Interviewer: What is the target, and where does the binder sit?

Designer: It is a DUF4440 domain-containing protein from Actinomycetota. The binder, a nanobody, is modelled against several strands and their adjoining loops.

Interviewer: The target sequence is: MTAEIELMEERRWQAMIDKDIDALNALLHAQMRYTHSNATVDTKDSYITAIKNKVFDYRNVETKDTEIQLIGENDLGLVNGQALISVLAGGRELTLDCRYTCLWKHTDNGWQFLAWHNTPLPK

The starting nanobody is: QVQLVESGGGSVQAGGSLRLSCAASGSSLLRHGVGWFRQAPGKEREGVAALIPMLAVSYYADSVKGRFTVSLDNAKNTVYLQMNSLKPEDTALYYCAANEDGVLDFDRPEEIDYWGQGTQVTVSA

How should we read the results?

Designer: Structures and outcomes alike are computed, so however believable they seem, none is a measurement. Numbering runs sequentially along each chain, without an antibody scheme. All substitutions are in the nanobody's binding loops, CDR1 to CDR3.

Interviewer: What does Val57Leu in CDR2 do?

Designer: It comes out ahead in the prediction and is kept. Valine touches only target Leu94, while leucine also reaches Thr95 and Leu96. The longer side chain probably covers this largely hydrophobic strand better.

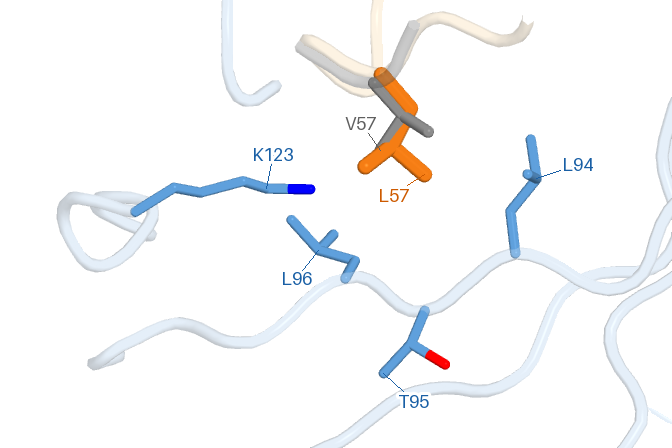
Val57Leu, with the old side chain gray, the new one orange, and target Leu94, Thr95 and Leu96 blue. In every panel, a dashed line is a polar contact in that particular model; the text goes by what most predictions agree on, which may be fewer bonds.

Interviewer: And Met54Val, in the same loop?

Designer: It is predicted to be tolerated, without a gain, so methionine stays. Valine retains the contact with target His36 and the backbone hydrogen bond to Ser37, while trading Asn38 for Phe56.

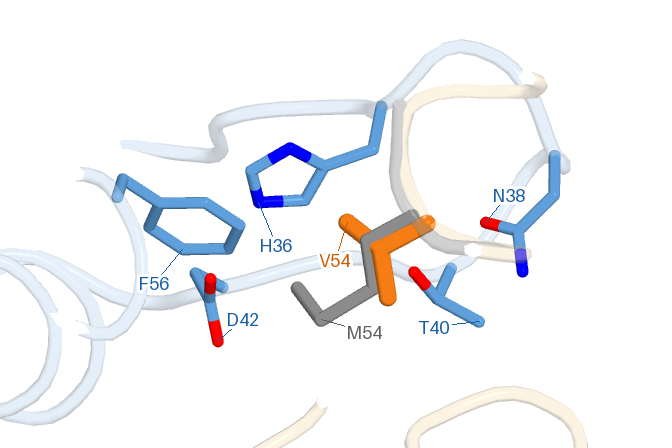
Met54Val beside target His36, Asn38 and Phe56.

Interviewer: What about Ile52Tyr in CDR2 with Val103Tyr in CDR3?

Designer: The pair is a predicted gain, and both are carried forward. Ile52 only grazes target Ala89 and Leu94, whereas tyrosine rests against Ala89 and hydrogen-bonds to the backbone of target Val55. Binder position 103 keeps its contact with Ala89 but loses Phe56. The new bond may help, though this design cannot separate the two substitutions.

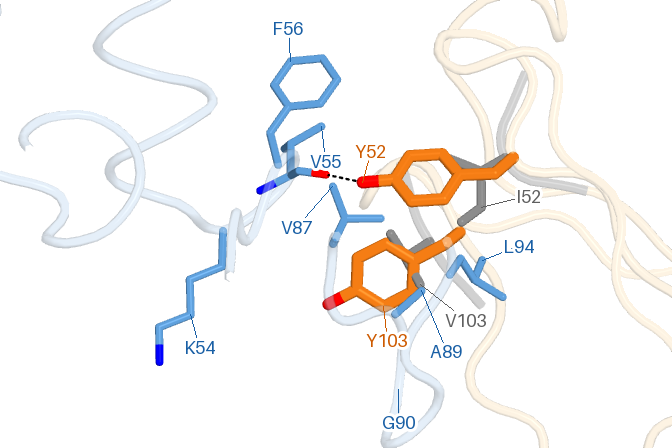
Ile52Tyr and Val103Tyr with target Val55, Phe56, Ala89 and Leu94.

Interviewer: How does Met54Val fare on that background?

Designer: The prediction is again level, and methionine remains. Valine lies against target His36 and Phe56, and a backbone hydrogen bond replaces the packing against Asn38. The backbone bond to Ser37 persists, which may explain why either side chain serves.

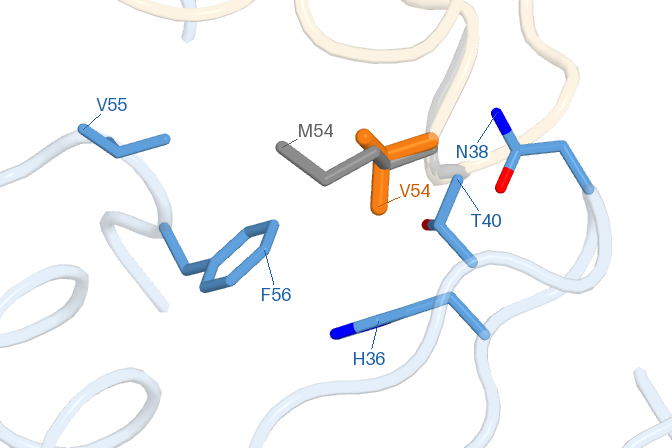
Met54Val among target His36, Asn38 and Phe56.

Interviewer: What happens with Tyr59Leu in CDR2?

Designer: It is a large predicted loss. Leucine still meets target Arg92 and Leu94, and binder Asp107 gains a salt bridge to Arg92, but binder Tyr52 loses its hydrogen bond. Tyr59 may help position the rest of the loop.

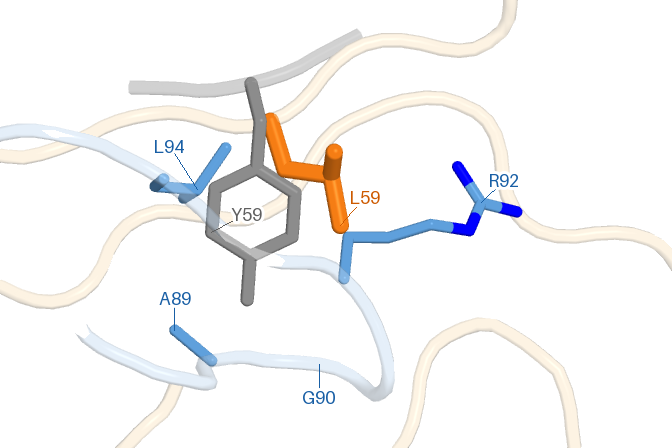
Tyr59Leu beside target Arg92 and Leu94.

Interviewer: And Leu30Ser in CDR1 with Pro53Thr in CDR2?

Designer: The calculation puts this about even with the best design so far, and neither is adopted. Both positions keep their backbone hydrogen bonds to target Asn38. Serine gives up the contact with Thr40, perhaps offset by new contacts from binder Tyr52 and Met54.

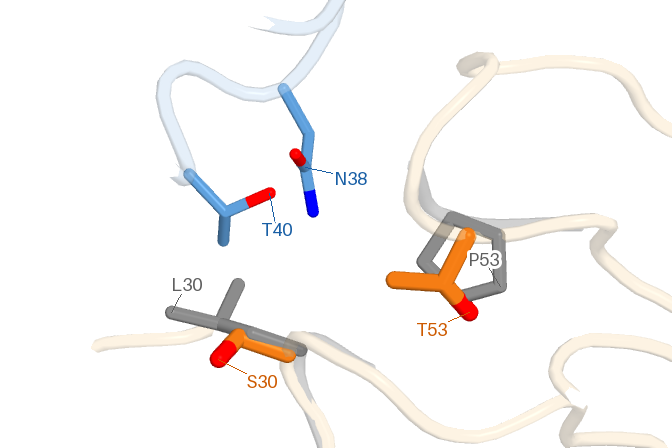
Leu30Ser and Pro53Thr with target Asn38 and Thr40.

Interviewer: What does Ala56Gly in CDR2 change?

Designer: It is predicted to be neutral, so alanine stays. Alanine only brushes target Ser37 and Pro120, and glycine just Ser37, suggesting the methyl group contributes little.

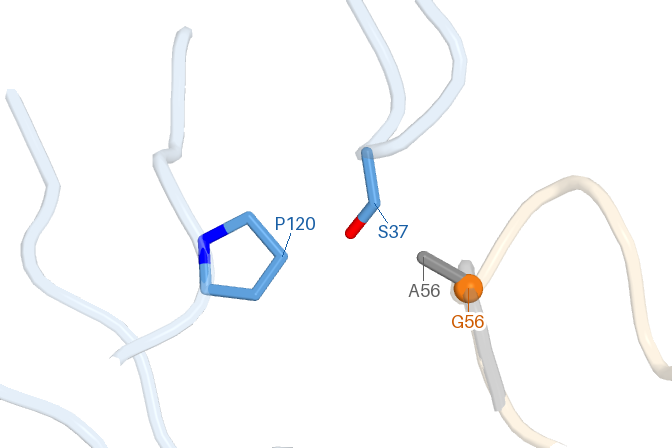
Ala56Gly near target Ser37 and Pro120.

Interviewer: What about Leu57Ala?

Designer: That design is predicted to bind far more weakly. Packing along target Leu94, Thr95 and Leu96 shrinks to a faint touch on Leu94. Across alanine, valine and leucine, greater hydrophobic reach seems to pay.

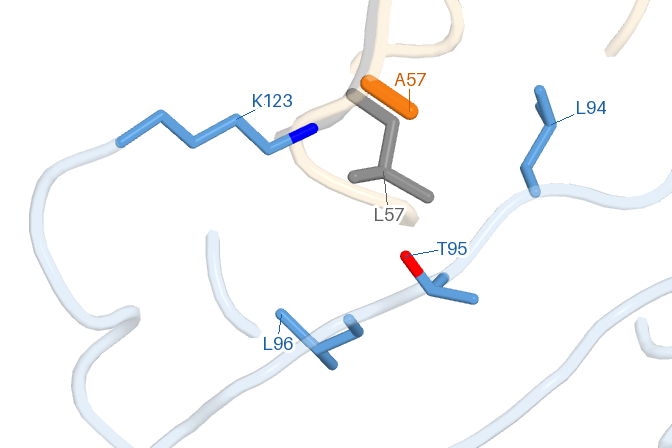
Leu57Ala opposite target Leu94, Thr95 and Leu96.

Interviewer: And Tyr59Ile?

Designer: It falls far behind in the prediction. Isoleucine keeps target Leu94 but loses Arg92. The binder also loses Tyr52's hydrogen bond, Met54's contact with Asn38 and Leu57's with Leu96, so the disturbance appears to spread along CDR2.

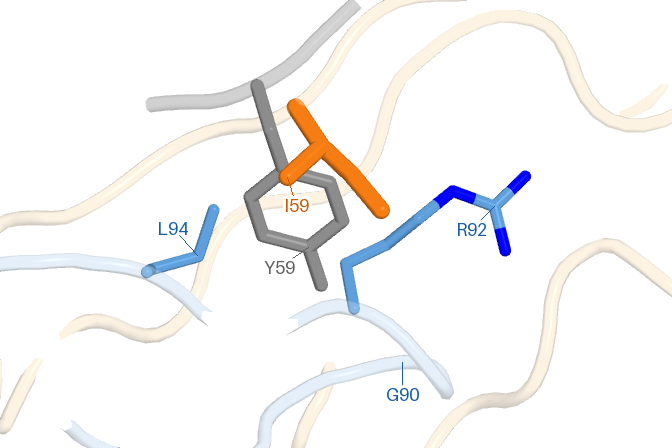
Tyr59Ile beside target Arg92 and Leu94.

Interviewer: How does Leu30Ser do alongside Pro53Val?

Designer: The pair makes no appreciable predicted difference and is not kept. Serine again holds target Asn38 and loses Thr40, while valine loses position 53's backbone bond to Asn38. New backbone hydrogen bonds from binder Met54 and Leu55 to that target loop may compensate.

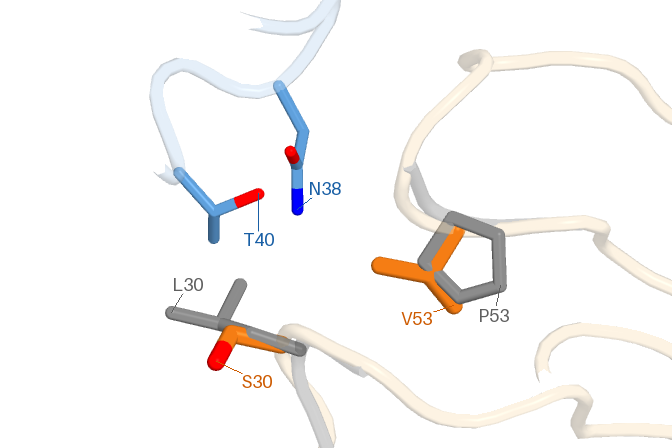
Leu30Ser and Pro53Val with target Asn38 and Thr40.

Interviewer: What about Ala56Leu with Tyr59Gln?

Designer: Together they are strongly disfavored by the calculation. Leucine gains contact with target Ser37 and Asn38, but glutamine loses Arg92, keeping only Leu94. Hydrogen bonds from binder Tyr52 and Met54 also disappear. This resembles the other Tyr59 replacements, although crowding by leucine could contribute.

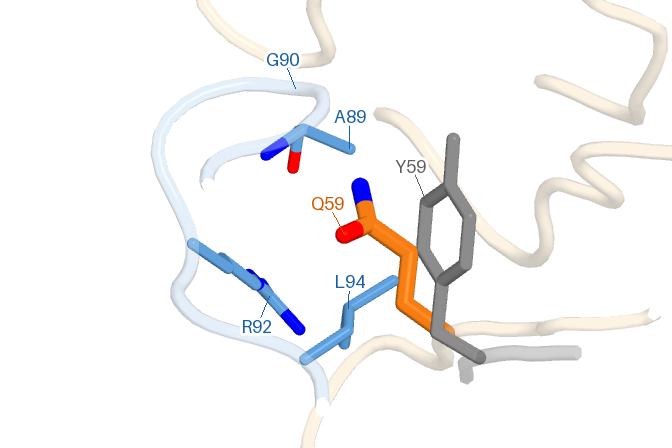
Tyr59Gln beside target Arg92 and Leu94.

Interviewer: And Tyr52Asp with Phe106His in CDR3?

Designer: That combination is predicted to be severely damaging. Beforehand, Tyr52 engages target Val55 and Ala89, and Phe106 lies against target Arg92. Afterwards the nanobody cannot be placed reliably, so there are no new contacts to interpret, and neither substitution can be singled out.

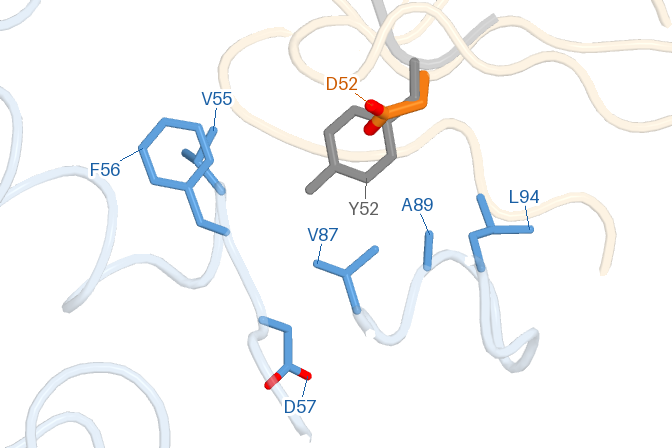
Tyr52Asp with target Val55, Phe56, Asp57 and Ala89.

Interviewer: What does Phe106Trp do?

Designer: It comes out behind in the prediction, so phenylalanine stays. Either ring sits against target Arg92, and binder Tyr52 and Met54 even add interactions. The contacts do not explain this loss.

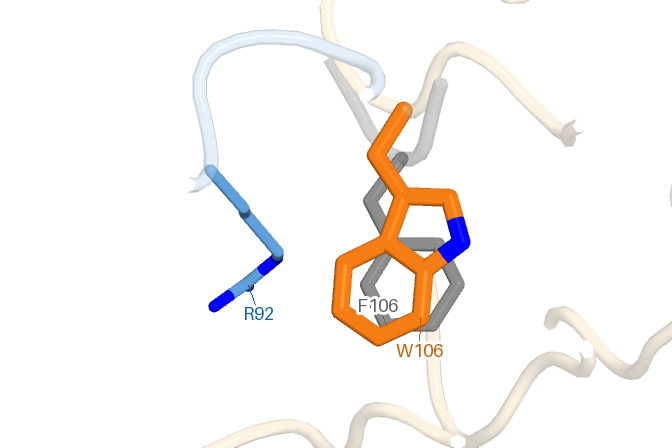
Phe106Trp beside target Arg92.

Interviewer: What about Asp101Gly in CDR3?

Designer: It is predicted to be advantageous and joins the best design so far. Aspartate only skims target Val55, and glycine skims Lys54 and Val55. However, binder Tyr52 now also contacts target Phe56 and Leu94. Removing the charged side chain, or freeing the backbone, may let that tyrosine settle closer.

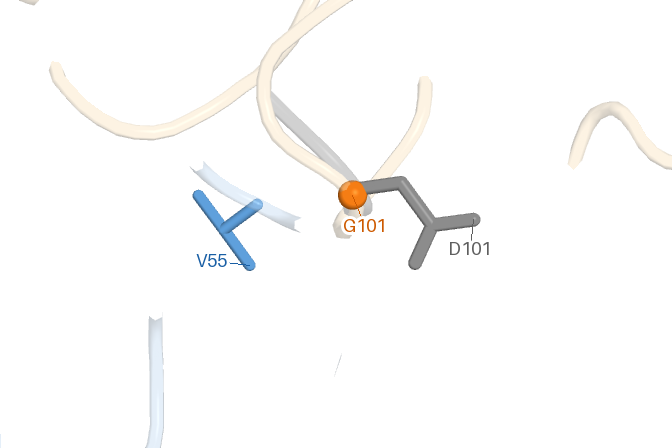
Asp101Gly near target Val55.

Interviewer: And Tyr103Phe?

Designer: The calculation has no real preference, so tyrosine remains. Both rings rest on target Ala89, suggesting this hydroxyl is dispensable, although binder Tyr52 loses touch with target Leu94.

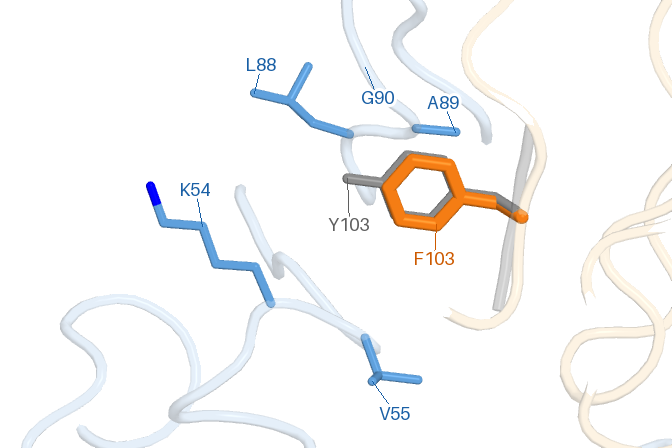
Tyr103Phe near target Ala89 and Gly90.

Interviewer: And Tyr52Phe?

Designer: That brings a large predicted loss. The ring still meets target Phe56 and Ala89, but the hydrogen bond to Val55 and the contact with Leu94 are gone. Only the hydroxyl is removed, which suggests that its bond anchors the ring.

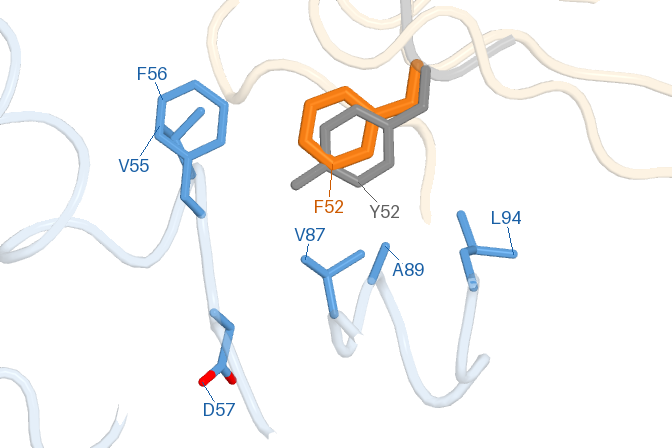
Tyr52Phe among target Val55, Phe56, Ala89 and Leu94.

Interviewer: What happens with Arg31Ile in CDR1 plus Gly101Val?

Designer: The design is predicted to bind much more weakly. Isoleucine forfeits the salt bridge to target Asp42 and scarcely reaches Asn38 and Thr40, while valine only grazes Val55. The nanobody shifts, its Leu30 leaves target Asn38 and Thr40, and its Tyr52 leaves Leu94. Lost charge pairing, added bulk at 101 or both could be responsible.

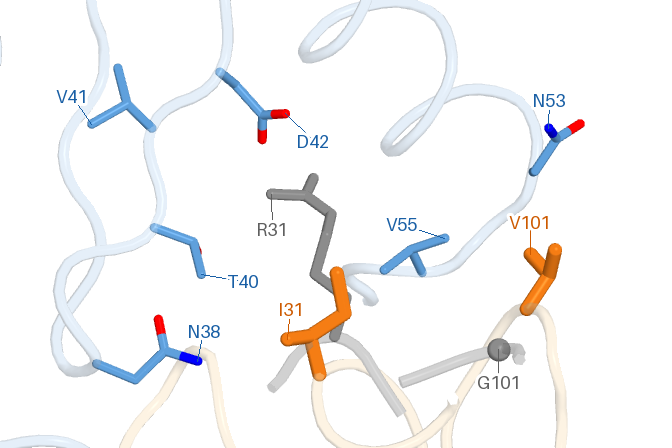
Arg31Ile and Gly101Val with target Asn38, Thr40, Asp42 and Val55.

Interviewer: Which design is best overall?

Designer: The one carrying Ile52Tyr, Val57Leu, Asp101Gly and Val103Tyr. It comes out far ahead of the start in the prediction, with a confidently modelled interface.

Its sequence is: QVQLVESGGGSVQAGGSLRLSCAASGSSLLRHGVGWFRQAPGKEREGVAALYPMLALSYYADSVKGRFTVSLDNAKNTVYLQMNSLKPEDTALYYCAANEGGYLDFDRPEEIDYWGQGTQVTVSA

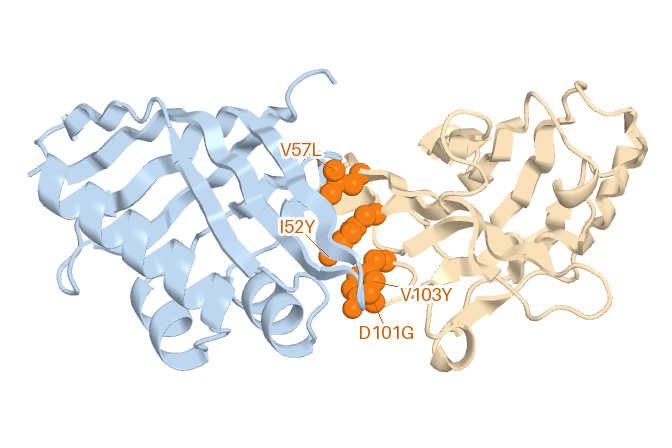
The final complex, with the target pale blue, the binder pale orange and side chains that differ from the start as orange spheres.

Interviewer: So what does this target want from a binder?

Designer: The predictions favor an interface built around CDR2. They call for tyrosine at 52, bonding to the backbone of target Val55 amid hydrophobic neighbors; leucine at 57, spanning target Leu94 to Leu96; and tyrosine at 59, against target Arg92 and Leu94. In CDR3, they prefer phenylalanine to tryptophan at 106 and glycine to aspartate at 101, with either tyrosine or phenylalanine at 103.

Binder Arg31 pairs with target Asp42, and binder Leu55 covers target Phe56 and Val87, though neither is varied alone. Around target Ser37 and Asn38, the hydrogen bonds involve backbone, and binder positions 30, 53, 54 and 56 accept some variation.

The calculations disfavor shortening residue 57, removing the hydroxyl at 52 and replacing the ring at 59. Exchanging the charge at 31 for a hydrophobic side chain while adding bulk at 101 is also predicted to be costly.